The target is a class E sortase from an Actinomycetes bacterium, one of a family of enzymes that attach proteins to the bacterial cell wall. The site is a patch of β-strands bordered by loops and short helices, with both hydrophobic and charged side chains.

Target sequence: MSFRSLLRALVVVGTGLAFASPVTAAPSPRLVIPRLHLDVPVASQLEGGPRLYYRDQDTIGIAGHRTTHTHPFLHLPKLRRGDQIRVGRTRYEVRRSVVVRPTELWVLRYTGLVLSACHPAGSAKFRYVVFAARVS

The starting design, a three-helix minibinder of 83 residues: SIAESRKLFRETFEDMQAVADGLARLIPKLDPKDREIAKDYHVRVKAHMFLSHGAEDDMEQVLIIRKKFQELKAEAYAKLGPF

A model of the two together, with the target as the first chain:
């Protein structure tokens, strides 16, 4: 089967071919947001705290519960431009925020850190999204 | 019910994850035209997974997430064109 035919199968069927999800034992980086009094490991499951959902060379996406479980992002809207965020050894500064529907995929075209929580509190209808630029 | 919503969400999310993993392995092997189509689809699926968090208890939101995933598949399929 050609590689083009495999691509077509992924697109049509919507499932991967015989892939196992990678499992890493590497230590979770800490997410530190002083304004929110947040200093926790990035969790493997959303119920245990903020979870890393997206990473490439330019962008990190971290999501957290707004009102349930440990609700690490309950106060996400309190962040202001210039507020400090640290992920592991990397430092970021908040630049801006938006409210989007979950289908607005443009948010991960940002270069830097993207934080997301359900919005408003108690609803899954929207996402409160914070953009932060790397500063170190 | 919440149980039904969570089951459907998990199934949808696992399907998106499997597609994203498959694309990551396939993309380096594609010719340039197909590679660009696959890269665009890959990043959009991963973005959709990112923004889908927290929806599992809300069946209406889960159904919206599923519909968006089908739309992403249709858009990618259309770009492949005839063989």
């Amino acid at each position: 089967m050609s590689f083009r035919s495999l691509l077509r199968a992924l697109v049509v069927v919507g499932t991967g071919l015989a892939f196992a999800s990678p499992v890493t034992a590497a230590p979770s980086p800490r997410l530190v947001i002083p304004r929110l009094h947040l200093d926790v490991p990035v969790a493997s499951q959303l119920e245990g705290g903020p979870r890393l959902y997206y990473r490439d060379q330019d962008t990190i996406g971290i999501a957290g519960h707004r009102t349930t479980h440990t609700h690490p992002f309950l106060h996400l809207p309190k962040l202001r431009r210039g507020d400090q965020i640290r992920v592991g050894r990397t430092r970021y500064e908040v630049r801006r925020s938006v409210v989007v529907r979950p289908t607005e995929l443009w948010v991960l075209r940002y270069t830097g850190l993207v934080l997301s929580a359900c919005h408003p509190a108690g609803s899954a209808k929207f996402r409160y999204v914070v953009f932060a630029a790397r500063v170190s | 019910s919440i149980a039904e919503s969570r089951k459907l969400f998990r199934e949808t999310f696992e399907d998106m994850q499997a597609v994203a993993d498959g694309l990551a392995r396939l993309i380096p092997k594609l010719d340039p035209k197909d590679r660009e189509i696959a890269k665009d689809y890959h990043v959009r699926v991963k973005a959709h997974m990112f923004l889908s968090h927290g929806a599992e208890d809300d069946m209406e939101q889960v159904l919206i997430i599923r519909k968006k995933f089908q739309e992403l598949k249709a858009e990618a399929y259309a770009k492949l064109g005839p063989f």

All structures and changes in binding described here are computational predictions, not measurements. Each step makes one or two substitutions in the running best, which begins as the starting design.

## Step 1: Asp34Tyr

Q: What does Asp34Tyr do in the binder's second helix?

A: Predicted binding is unchanged. Asp34 forms a salt bridge with target Arg4 and touches target Leu7, whereas tyrosine only rests against Arg4. The salt bridge appears dispensable, and the starting design stays.

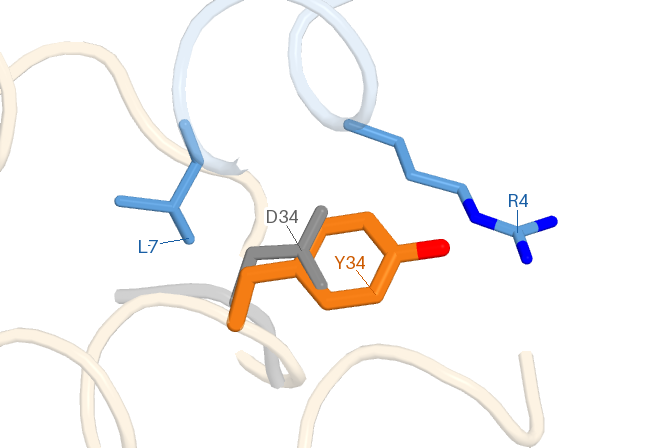
Asp34Tyr beside target Arg4 and Leu7, with the old side chain in gray, the new one in orange and target residues in blue. Dashes in these pictures mark polar contacts in a single prediction; some don't hold up in repeat predictions, and the text doesn't count them.

## Step 2: Ala18Val/Lys73Arg

Q: How does Ala18Val/Lys73Arg, in the first and third helices, fare?

A: The calculation has no real preference, so neither substitution is kept. Both original residues only graze the target's N-terminal segment. Valine reaches the target's Thr15 and Ala18, and arginine meets its Val11, without evident benefit.

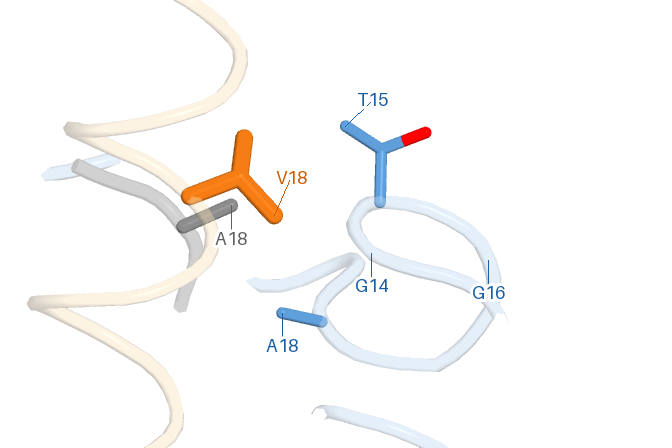
Ala18Val with the target's Gly14, Thr15, Gly16 and Ala18.

## Step 3: Asp15Arg

Q: Does reversing a first-helix charge with Asp15Arg matter?

A: Predicted affinity stays level. Arginine lies against target Gly14, which aspartate hardly reaches, but glycine offers no charged side chain to pair with. Binder Phe13 also loses contact with target Tyr53. Asp15 stays.

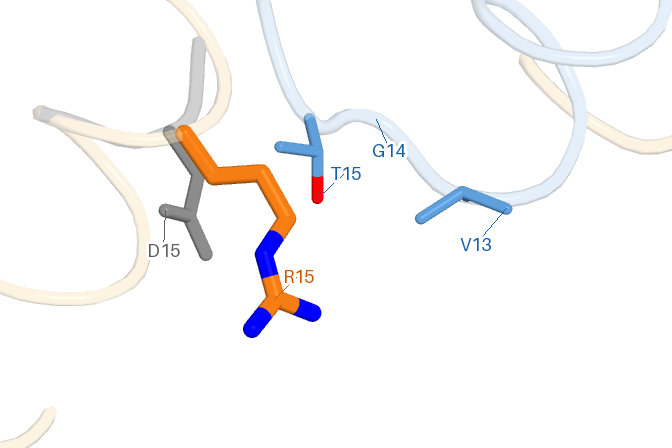
Asp15Arg near target Val13, Gly14 and Thr15.

## Step 4: Ala18Asn

Q: What happens when Ala18Asn puts a polar group on the first helix?

A: Predicted binding is unchanged, and alanine remains. Asparagine contacts target Gly16, and the backbone of binder Gly81 gains a hydrogen bond to target Arg8. Extra contact with this segment again seems to add little.

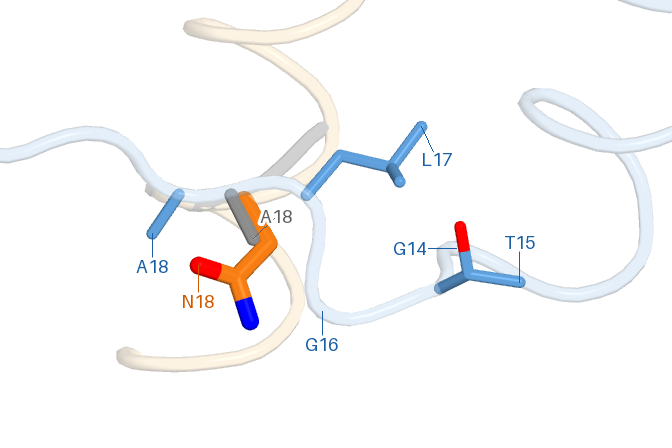
Ala18Asn alongside target residues Gly14 through Ala18.

## Step 5: Val43Leu

Q: What comes of Val43Leu in the second helix?

A: Predicted binding is improved, and Leu43 enters the running best. Valine only brushes target Tyr54, while leucine packs against both that ring and target Arg109. Its extra reach probably fills space that valine leaves open.

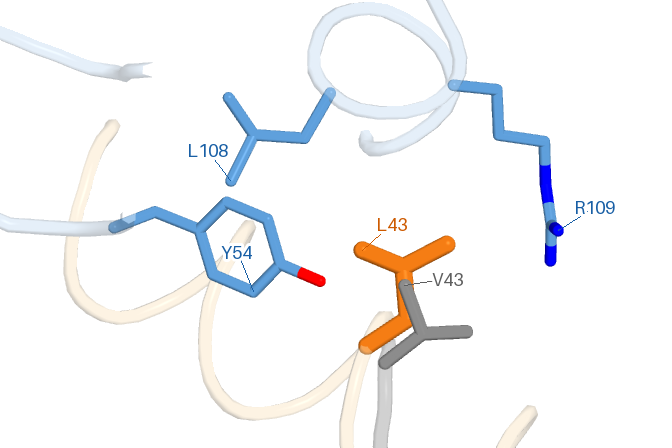
Val43Leu among target Tyr54, Leu108 and Arg109.

## Step 6: Asp15Gln

Q: How does removing a charge with Asp15Gln compare?

A: It ties with the running best in silico and is set aside. Aspartate skims target Gly14, and glutamine finds no lasting partner, suggesting that position 15 contributes little.

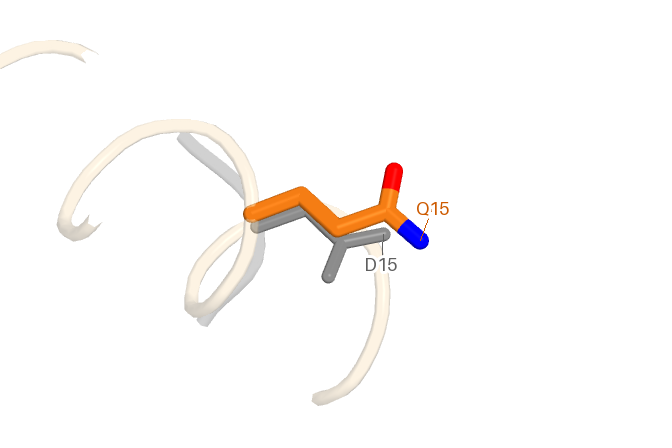
Asp15Gln, with no target residue near enough to draw.

## Step 7: Leu51Tyr

Q: What does Leu51Tyr do at the end of the second helix?

A: Predicted affinity decreases sharply, so leucine stays. It nestles among target Pro102, Leu105, Val107 and Arg127, with a backbone hydrogen bond to Arg127. Tyrosine keeps that bond and adds one to the backbone of target Glu104, but leaves Leu105 and Val107 as the binder shifts. The ring is probably too bulky for leucine's niche.

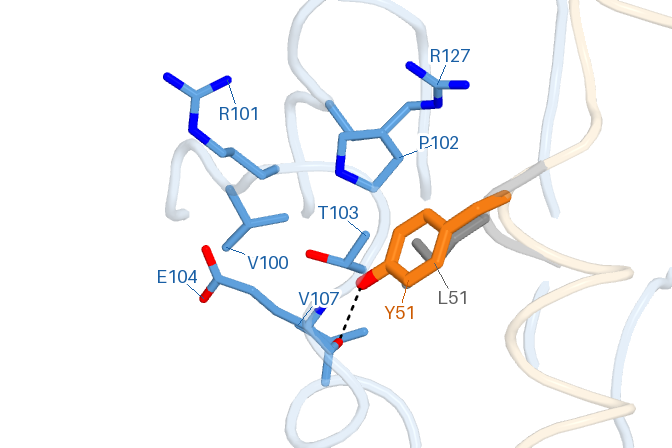
Leu51Tyr with target Val100 through Glu104, Val107 and Arg127.

## Step 8: Asp40Glu

Q: Does lengthening a second-helix acid with Asp40Glu make a difference?

A: It outperforms the running best in silico and is carried forward. Both acids form a salt bridge with target Arg109, so the extra length may let the helix settle differently. Binder His48 gains contact with target Thr103 and a hydrogen bond to the backbone of target Pro102, while binder His53 reaches target Cys118. The first helix loses contacts with the target's N-terminal segment.

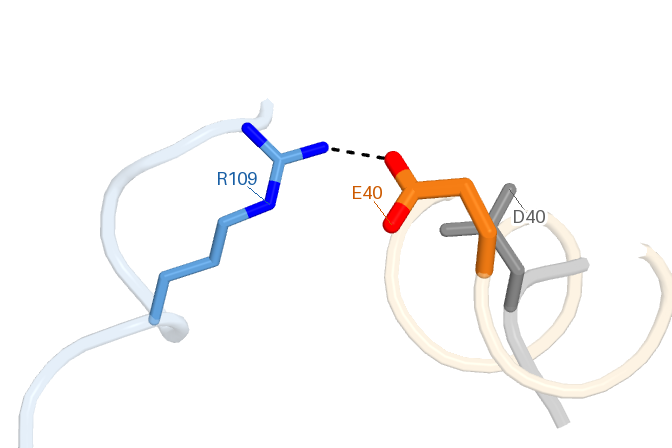
Asp40Glu opposite target Arg109.

## Step 9: His53Pro

Q: What follows from His53Pro, in the loop after the second helix?

A: Predicted binding is unchanged, and histidine stays. It touches target Tyr53, Ala63, Ala117 and Cys118 and hydrogen-bonds to target Ser116. Proline retains only the Tyr53 contact and a backbone hydrogen bond to target Arg127. A new backbone bond from binder Ser52 to that arginine may compensate.

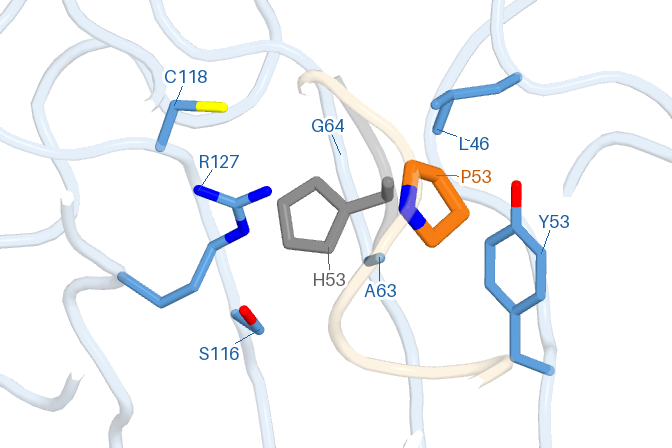
His53Pro amid target residues including Tyr53, Ala63, Ser116, Cys118 and Arg127.

## Step 10: Phe13Tyr/Leu72Asp

Q: How does Phe13Tyr/Leu72Asp, in the first and third helices, turn out?

A: The pair is predicted to stabilize the complex, and both substitutions are kept. Either ring at position 13 rests on target Tyr53, and either residue at 72 scarcely meets target Leu105. Elsewhere, binder Leu43 and Leu51 regain contact with target Arg109 and Leu105, respectively, while binder His48 loses its recent gains. The local contacts don't explain the result, and neither substitution can be credited alone.

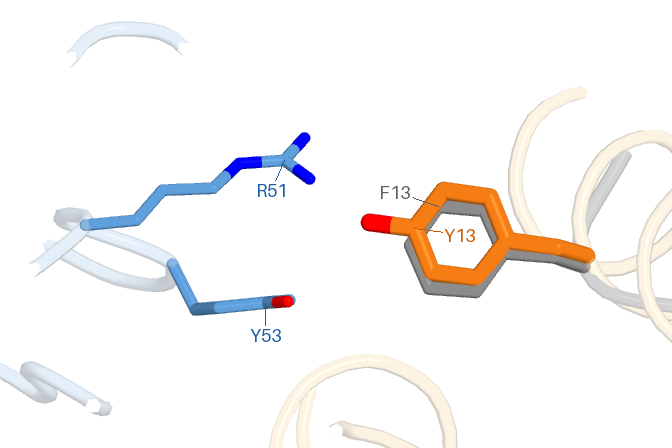
Phe13Tyr next to target Arg51 and Tyr53.

## Step 11: Leu51Asn

Q: What about Leu51Asn, a polar side chain of similar size?

A: The calculation strongly disfavors it, and it is dropped. Asparagine still touches target Pro102 but loses target Leu105, Val107 and Arg127, backbone hydrogen bond included. An amide is probably a poor match for this largely hydrophobic niche.

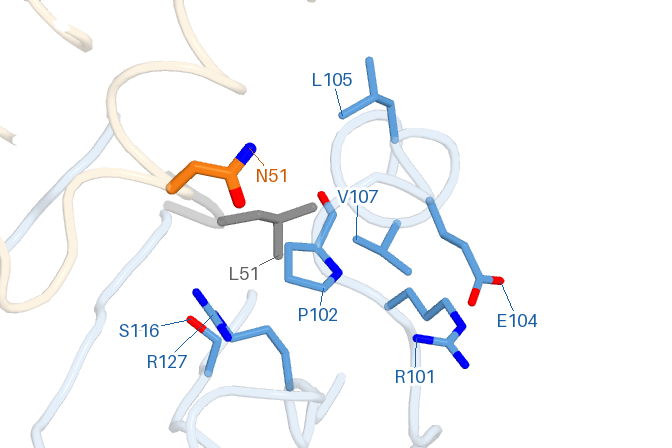
Leu51Asn with target residues including Pro102, Leu105, Val107 and Arg127.

## Step 12: Asp72Trp

Q: What is the effect of Asp72Trp on the third helix?

A: Predicted binding is reduced, so Asp72 remains. Tryptophan, like aspartate, only grazes target Leu105. Binder Tyr13 loses target Tyr53 and binder Leu51 loses target Leu105, so the cost may be indirect.

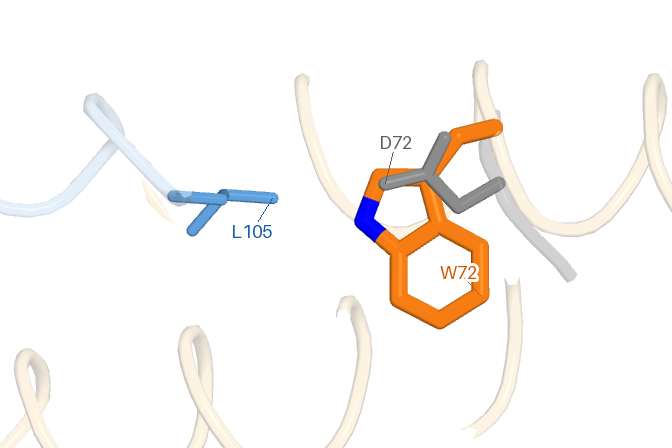
Asp72Trp near target Leu105.

## Step 13: Leu51Arg

Q: How does Leu51Arg, with its long, charged side chain, fare?

A: It underperforms badly in silico and is discarded. Leucine's well-defined fit gives way to a complex that cannot be modelled reliably, leaving no new contacts to interpret. Burying a positive charge among hydrophobic residues, next to target Arg127, is plausibly costly.

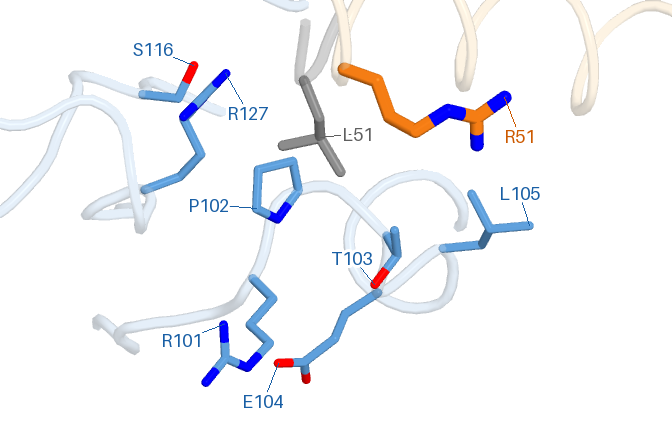
Leu51Arg with target Arg101 through Leu105, Ser116 and Arg127.

## Step 14: Glu40Ser/His53Asp

Q: What does the combination Glu40Ser/His53Asp do?

A: Predicted affinity holds about steady, and the running best stands. Serine gives up the salt bridge to target Arg109. Binder Asp53 trades hydrogen bonds with target Ser116 and Arg127 for one with target Tyr53. Like charges also separate, binder Arg44 from target Arg109 and binder Glu56 from target Glu47, so gains and losses may cancel.

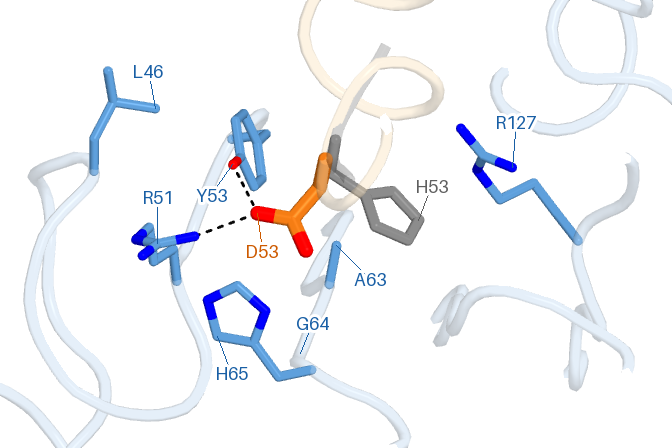
His53Asp among target residues including Arg51, Tyr53, Ala63 and Arg127.

## Step 15: Ala47Pro

Q: What happens with Ala47Pro in the second helix?

A: It is predicted to destabilize the complex greatly, so alanine stays. Both residues sit against target Leu105 and Leu108, but with proline, binder Leu43 loses target Tyr54 and Arg109, and binder Arg44 loses target Leu105. Proline lacks the backbone NH used in helical hydrogen bonds and probably distorts this stretch.

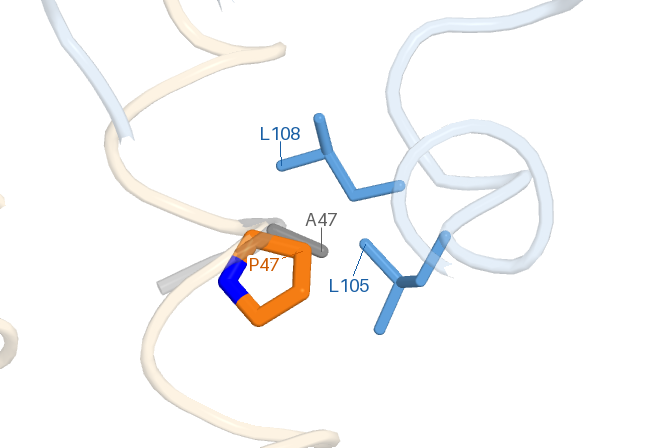
Ala47Pro facing target Leu105 and Leu108.

## Step 16: Leu43Gly/His53Asn

Q: Where does Leu43Gly/His53Asn leave the design?

A: Predicted affinity decreases, and neither substitution is kept. Glycine gives up packing against target Tyr54 and Arg109, while asparagine hydrogen-bonds to target Tyr53 in place of Ser116. Earlier tolerance at binder position 53 points to the missing leucine, though this pair cannot isolate the cause.

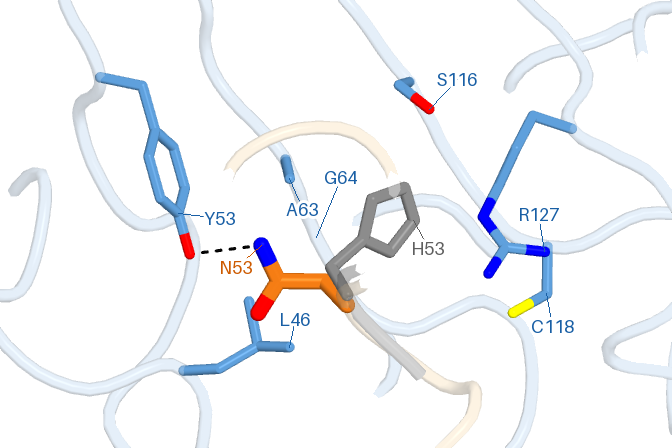
His53Asn with target residues including Leu46, Tyr53, Ala63, Ser116 and Arg127.

## Step 17: Met49Ile

Q: Does Met49Ile in the second helix alter the picture?

A: Predicted binding is unchanged, and methionine stays. Both side chains make only glancing contact with target Tyr53. Binder Tyr13 loses its contact with that ring, with no net penalty.

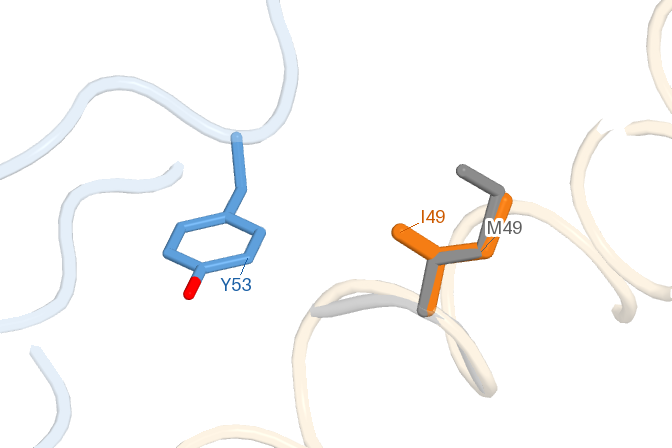
Met49Ile beside target Tyr53.

## What this target wants

The overall best design carries Phe13Tyr/Asp40Glu/Val43Leu/Leu72Asp. It far outperforms the start in silico, and its interface is predicted with confidence.

Final sequence: SIAESRKLFRETYEDMQAVADGLARLIPKLDPKDREIAKEYHLRVKAHMFLSHGAEDDMEQVLIIRKKFQEDKAEAYAKLGPF

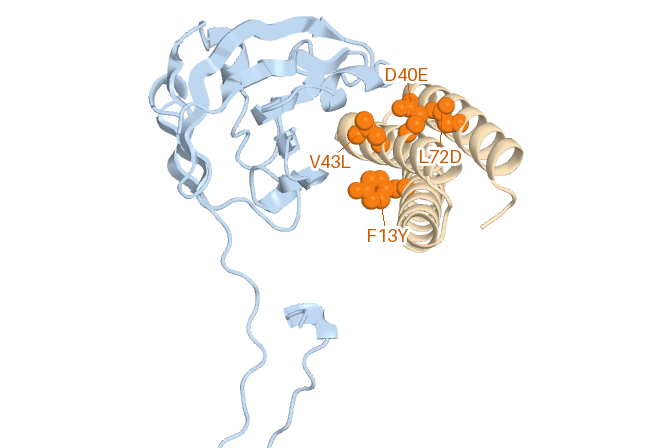
The final complex, with the target in pale blue, the binder in pale orange and side chains that differ from the start as orange spheres.

The predictions favor an intact second helix with a hydrophobic face. On it, Leu43 reaches target Tyr54 and Arg109, Ala47 fits against target Leu105 and Leu108, and Leu51 fills the niche by target Pro102 and Val107. Binder Phe50 lies across the target's strands and looks central, although no step tests it.

Around this core, the calculation prefers glutamate to aspartate at binder position 40, opposite target Arg109, though losing that salt bridge is tolerated alongside His53Asp. Binder Tyr13 and Asp72 are favored as a pair. Binder position 53 accepts proline as well as histidine, despite histidine's broader contact.

The predictions argue against tyrosine, asparagine or arginine at binder position 51, proline at 47, tryptophan at 72 and probably glycine at 43. The substitutions tried opposite the target's N-terminal segment bring no predicted gain, so the second helix's hydrophobic fit is the feature to preserve.